The target is a DUF4926 domain-containing protein.

Target sequence: MDERFLVELTYKGEVLKYDAEVRNYGYVQKVAVDIDGLLVQFEPDEEGCYRALISPEQVNSKDNKLEIGLLQAIAQKLESLQP

Starting binder sequence: MIRAGVFRNKRGQYAALIAGSDGFVYFNRVRDPNPVRLDGPLDPNPSGDEVRAFNELSRLARASGFEFDPVHSRKLIDRMEFILAQ

Predicted structure:
Amino acid sequence: MDERFLVELTYKGEVLKYDAEVRNYGYVQKVAVDIDGLLVQFEPDEEGCYRALISPEQVNSKDNKLEIGLLQAIAQKLESLQP
Amino acid sequence: MIRAGVFRNKRGQYAALIAGSDGFVYFNRVRDPNPVRLDGPLDPNPSGDEVRAFNELSRLARASGFEFDPVHSRKLIDRMEFILAQ
């Protein structure tokens, strides 16, 4: 059901590693990526590009460390892992 | 009122931000800045918390070197309005 893996990427000259999990919701798949305690869901669109799903609660949290460039880099890494 | 925007950085990479009823969506459209059909629910009247989150994500995009792209943002909003009129 849920496959776990490591997302490893270089961002701003730093090697980063995030735990990720493929989550199946019937016929819909999402990839949940743990970004330093913030669980962000990514899903492919009909063109195979990944997009991040972020709730207002996650953005408005005082522990929010989101960076748009990082989310884009993670999405690009996930796209490269597709068959 | 729809809250959506397209941003571009100096490398020509694009990010899209859309307020939806189940969350905010980022697009990673490196080669194609045009809006794509979004399969999730769109929110034509986001709540105050959603607007605040949209504004904060917009500020974070600018902090990451992404600038608002008014031409592609208008195209995205036009497509979303068309979908909502269905």

All structures and binding effects described here are computed predictions, not experimental findings.

## Design 1: N28D

The substitution N28D changes a residue in the binder's third strand that has no steady target contact. The predicted outcome for binding is no change, so the starting binder remains the parent sequence. D28 lies against target R51 but also near target D45, so attraction and repulsion may cancel.

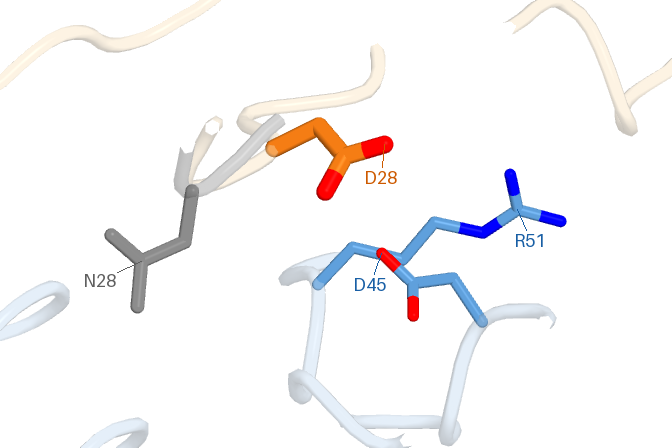
N28D near target D45 and R51, with the old binder laid onto the new pose (old side chain gray, new one orange, target residues blue). Each close-up shows one of several predicted models, with close polar atoms joined by dashes; the text follows the consensus of the predictions, so the two can differ.

## Design 2: F24L

The F24L variant replaces a third-strand ring that rests on target I54. It is predicted to bind neither more strongly nor more weakly than the parent sequence, which stays. L24 meets target L53 and S55 instead, apparently an even trade.

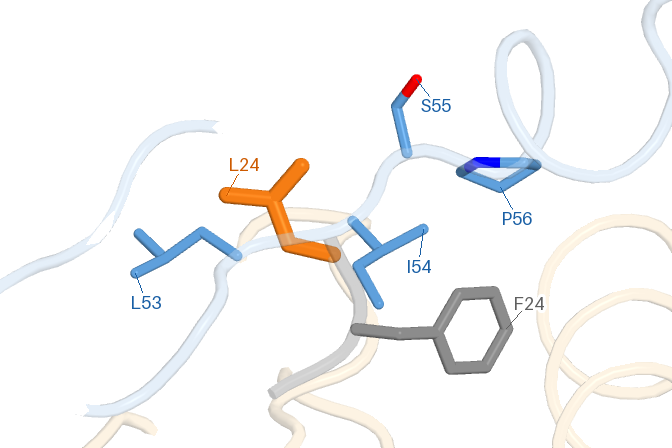
F24L with target L53, I54, S55 and P56.

## Design 3: V71E and I83L

V71 and I83, in the binder's second helix, make no lasting contact with the target. With V71E and I83L, the design likely ranks alongside the parent sequence in predicted binding, and neither is kept. The new side chains also stay off the interface.

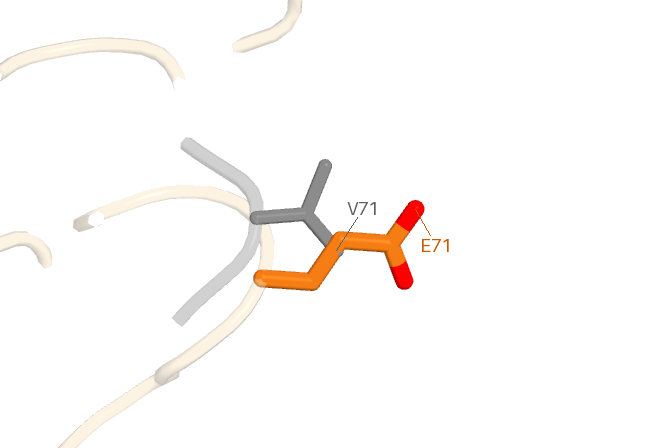
V71E, with no target residue close enough to draw.

## Design 4: R3K

R3K alters a first-strand residue that does not engage the target. The model suggests that it does not affect recognition, and the parent sequence stands. Lysine keeps the positive charge and likewise finds no target partner.

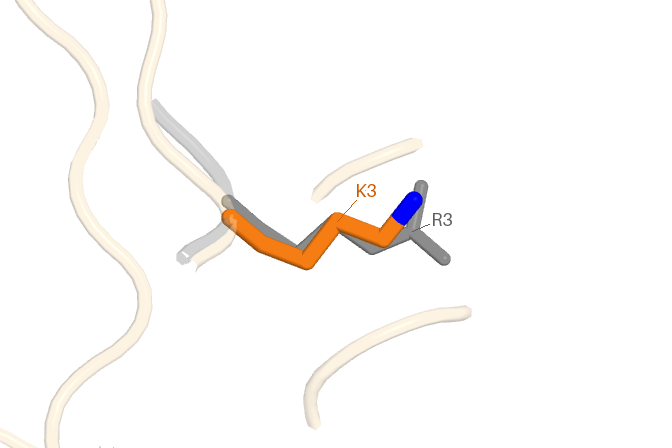
R3K, with no target residue near enough to show.

## Design 5: L57F

L57F enlarges a residue in the binder's first helix that sits against target V59. Against the parent sequence, it is predicted to lose on binding and is dropped. F57 contacts target I68 in place of V59, while binder A61 loses touch with I68. The rigid ring may disturb how the helix seats on this hydrophobic patch.

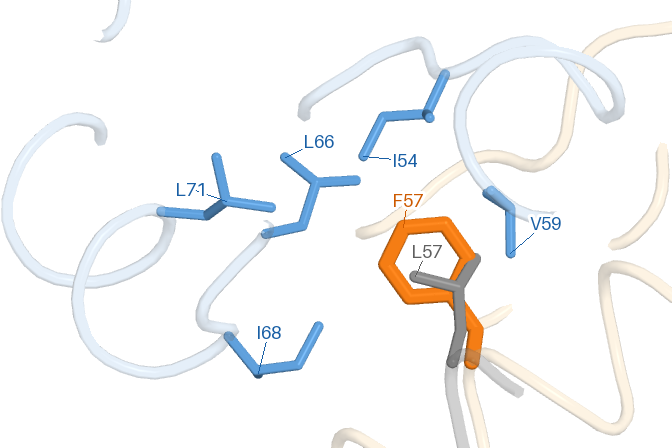
L57F among target I54, V59, L66, I68 and L71.

## Design 6: R37A and E50M

R37A shortens a binder loop residue with no steady target contact, and E50M replaces a first-helix residue that grazes target P56. The modelled complex is likely tighter than with the parent sequence, and both substitutions carry forward.

A37 now rests against target E47 and M50 against target P56, although binder Y14 loses its backbone hydrogen bond to target Q72. Methionine plausibly suits the nonpolar proline ring, and alanine may let the loop approach, but their contributions cannot be separated.

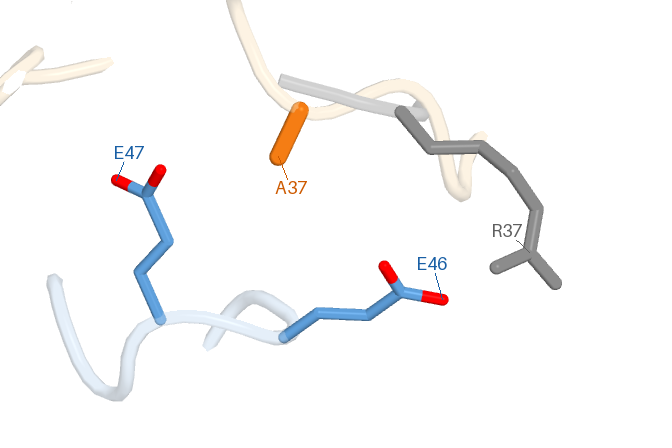
R37A beside target E46 and E47.

## Design 7: P35N

P35N is made in the same binder loop, where the proline has no consistent target partner. The predicted outcome for binding is an improvement, and this design becomes the parent sequence.

N35 only brushes target E47, but binder A37 gains contact with target D45 and E46, and binder R29 with target E79. Removing proline's backbone constraint may let the loop settle against the target.

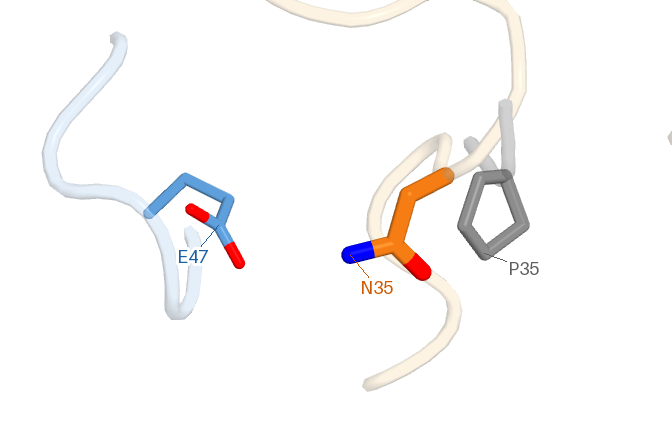
P35N near target E47.

## Design 8: F27V

The F27V variant shrinks a third-strand residue that pairs its backbone with target A52 and contacts target I68, L71 and Q72. It is predicted to be the stronger binder and becomes the parent sequence.

V27 keeps the A52 pairing and the I68 contact. Binder R29 gains a backbone pairing with target Y50, binder R31 forms a salt bridge with target E79, and binder Y14 recovers its bond to target Q72, while binder A37 leaves target E46. Valine favors strand geometry, and its smaller size may let the two proteins' strands pair more fully.

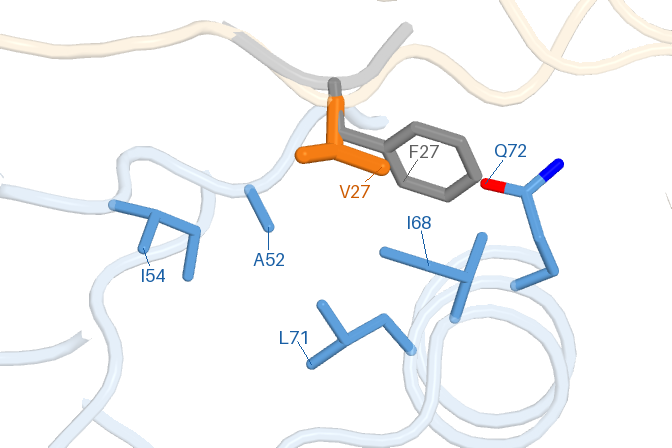
F27V with target A52, I54, I68, L71 and Q72.

## Design 9: N28Y and D39R

In the parent sequence, N28 leans on target R51. Binder loop residue D39 forms a salt bridge with R51 and hydrogen-bonds to the backbone of target E46, close to that residue's negative charge. With N28Y and D39R, the design is expected to rank alongside the parent sequence as a binder, and neither is kept.

Y28 hydrogen-bonds to target R51 and makes a backbone bond to target Q72, which binder Y14 loses. R39 makes backbone hydrogen bonds to target E46 and R51. The gains may offset the lost salt bridge.

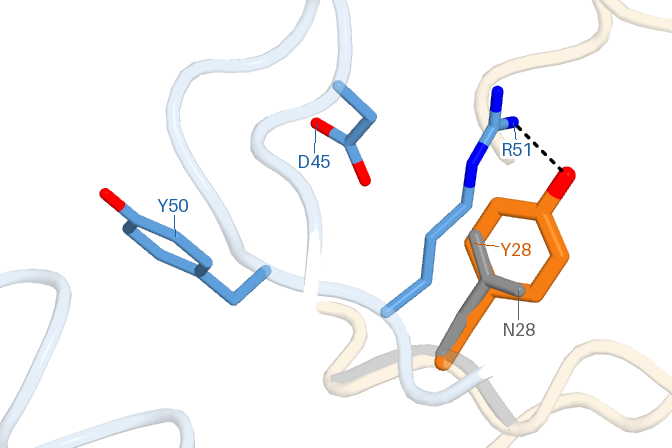
N28Y with target D45, Y50 and R51.

## Design 10: N28W

N28W puts a still larger ring at the strand position touching target R51. The model suggests that it hinders recognition of the target, so N28 stays.

W28 hydrogen-bonds to target D45 and lies on target Y50 and R51. However, binder R29 loses its pairing with target Y50 and its contact with target A75, and binder N35 loses a hydrogen bond to target E47. Since aspartate and tyrosine appear tolerated, tryptophan's extra bulk may be prying the strands apart.

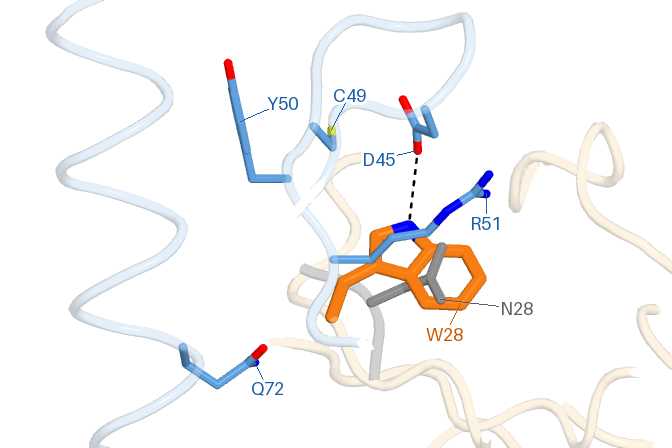
N28W with target D45, C49, Y50, R51 and Q72.

## Design 11: A15V and D49E

A15V enlarges a second-strand residue touching target Q72, and D49E lengthens a first-helix residue that skims target P56. Against the parent sequence, the pair likely ties on predicted binding and is set aside. V15 adds contact with target I68. E49 reaches target P56 but also nears target E57, whose like charge may offset the added packing.

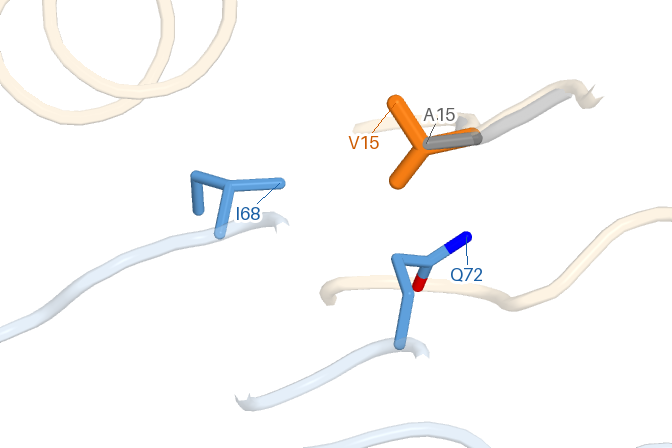
A15V beside target I68 and Q72.

## Design 12: A15L

A15L replaces the same alanine next to target Q72. The modelled complex is likely no tighter or looser than with the parent sequence, which is retained. L15 still touches Q72, while binder Y14 and L38 lose backbone hydrogen bonds to target Q72 and E46, respectively, and binder V27 leaves target I68. The contacts do not explain the tie.

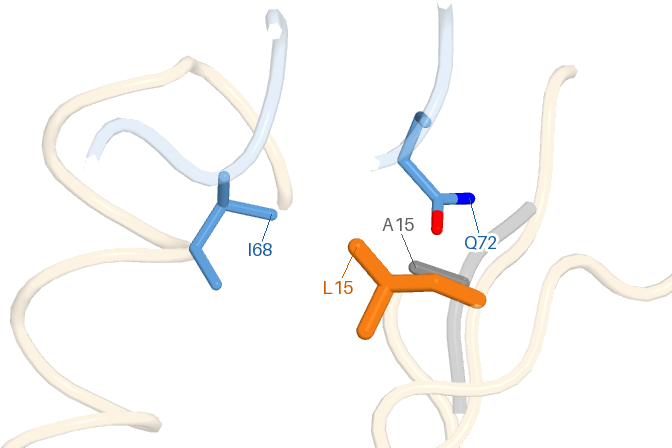
A15L beside target I68 and Q72.

## Design 13: F24L and A37P

F24L and A37P are made together. Binder F24 now lies along target L53, I54 and S55, and binder A37 touches target D45 and E47. The predicted outcome for binding is no change, and neither carries forward. L24 gives up target I54, while P37 adds target E46 as binder L38 loses its backbone bond there. These small shifts may balance.

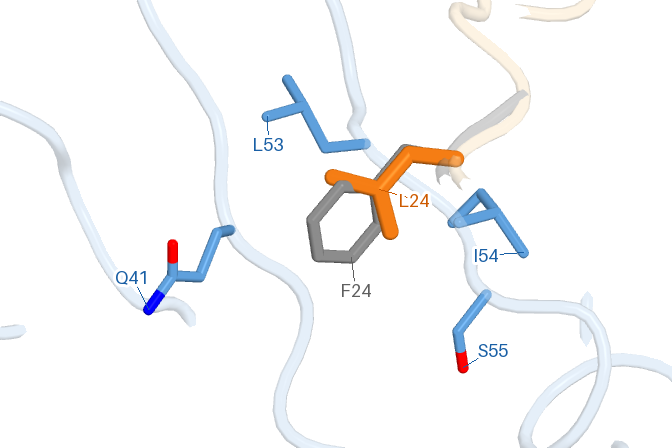
F24L with target Q41, L53, I54 and S55.

## Design 14: D39H

The D39H variant removes the loop aspartate that links target E46 and R51. Its predicted binding is neither stronger nor weaker, so D39 stays. H39 makes backbone hydrogen bonds to both residues, and binder A37 regains target E46. Relief of the repulsion with E46 may compensate for the missing salt bridge.

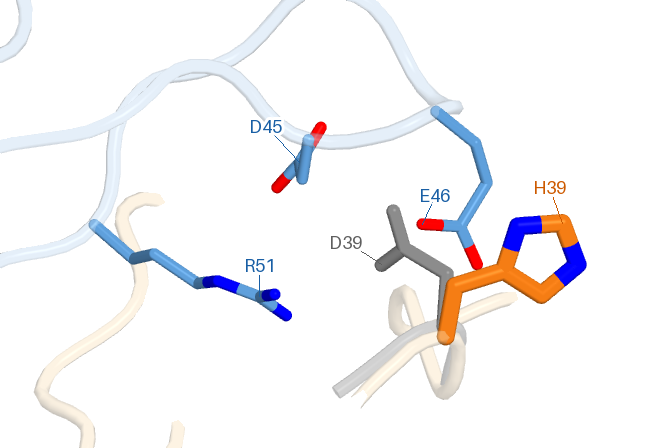
D39H with target D45, E46 and R51.

## Design 15: G23Y

Binder G23, in the third strand, makes only glancing contact with target I54, S55 and P56. With G23Y, the design is predicted to rank level with the parent sequence as a binder and is not kept. Y23 rests on target P56, and binder N28 gains a backbone hydrogen bond to target Q72. Why these additions bring no benefit is unclear.

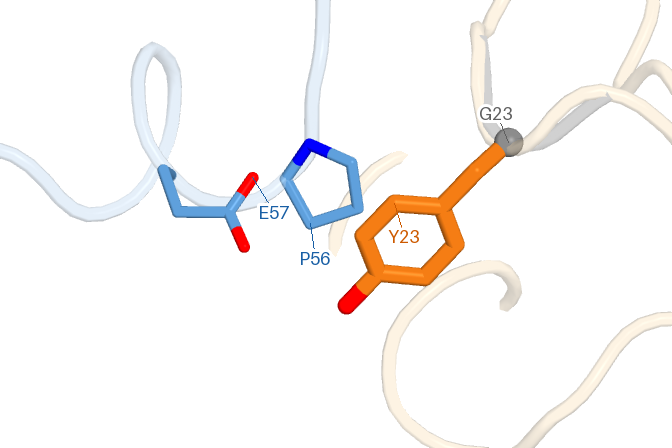
G23Y near target P56 and E57.

## Design 16: F24K and S64D

F24K replaces the ring lying along target L53, I54 and S55. S64D replaces a first-helix serine that touches target I68 and hydrogen-bonds to the backbone of target I68 and G69. The model suggests that the pair leaves recognition unchanged, and the parent sequence stands.

K24 keeps L53 and S55, probably through its aliphatic stem. D64 keeps the G69 bond and forms a salt bridge with target K12, but loses I68 and sits near the like charge of target E67, so the effects may cancel.

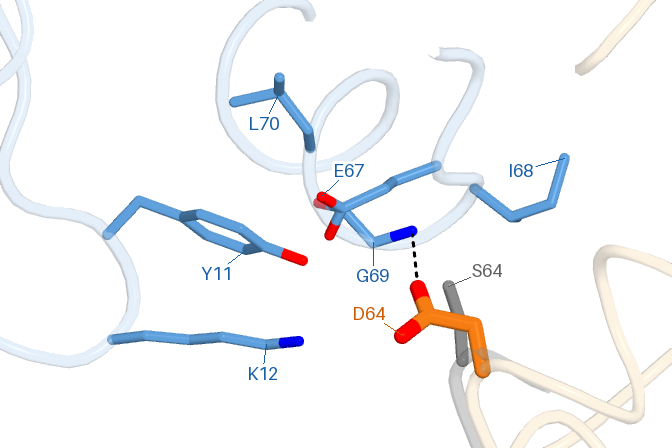
S64D with target Y11, K12, E67, I68, G69 and L70.

## Design 17: R29P and D39N

R29P replaces a third-strand arginine that pairs with the backbone of target Y50, runs along target Q72, A75 and Q76, and forms a salt bridge with target E79. D39N neutralizes the aspartate beside target E46 and R51. Against the parent sequence, the pair is predicted to lose heavily on binding and is dropped.

P29 touches only target Y50 and R51, and N39 only target E46. Binder N35, L38 and S64 also lose hydrogen bonds to the target. Proline lacks the backbone NH used in strand pairing, and other substitutions at binder position 39 are tolerated, so R29P is the likelier cause, though no design isolates it.

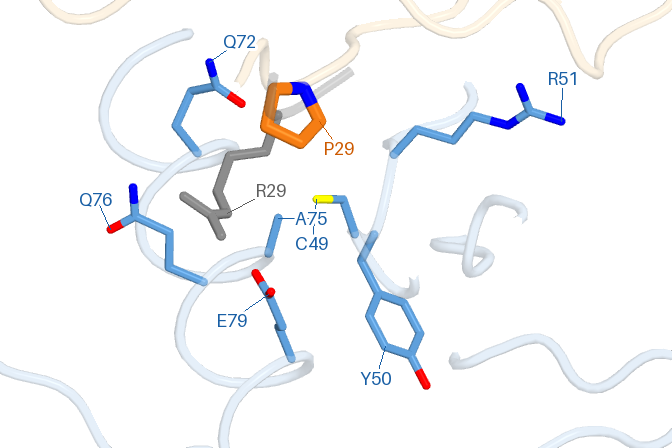
R29P with target C49, Y50, R51, Q72, A75, Q76 and E79.

## What the predictions favor

Design 8 is the best overall. It carries F27V, P35N, R37A and E50M, ranks far above the start in predicted binding, and has a confidently modelled interface.

Final binder sequence: MIRAGVFRNKRGQYAALIAGSDGFVYVNRVRDPNNVALDGPLDPNPSGDMVRAFNELSRLARASGFEFDPVHSRKLIDRMEFILAQ

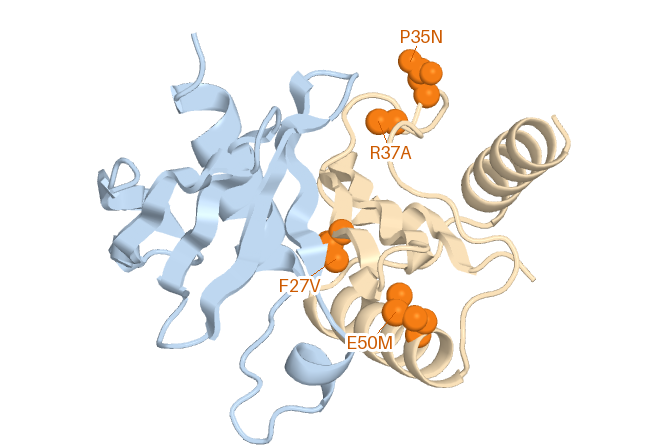
The final complex, with the target pale blue, the binder pale orange and the side chains that differ from the start as orange spheres.

The predictions favor a binder strand whose V25, V27 and R29 pair backbone to backbone with target I54, A52 and Y50. Compact valine is preferred to phenylalanine at binder position 27, and arginines at 29 and 31 complement target E79. Facing the target's acidic D45 to E47 stretch, the favored binder loop has asparagine rather than proline at 35 and a small residue at 37.

The binder's first helix covers target P56, V59 and I68 with nonpolar M50, A53, L57 and A61, although M50 and A37 are supported only as a pair. Binder positions 15, 23, 24 and 39 accept other side chains without predicted gain. The changes to avoid are tryptophan at 28, phenylalanine at 57 and probably proline at 29, each of which comes with lost strand pairing or helix packing in the models.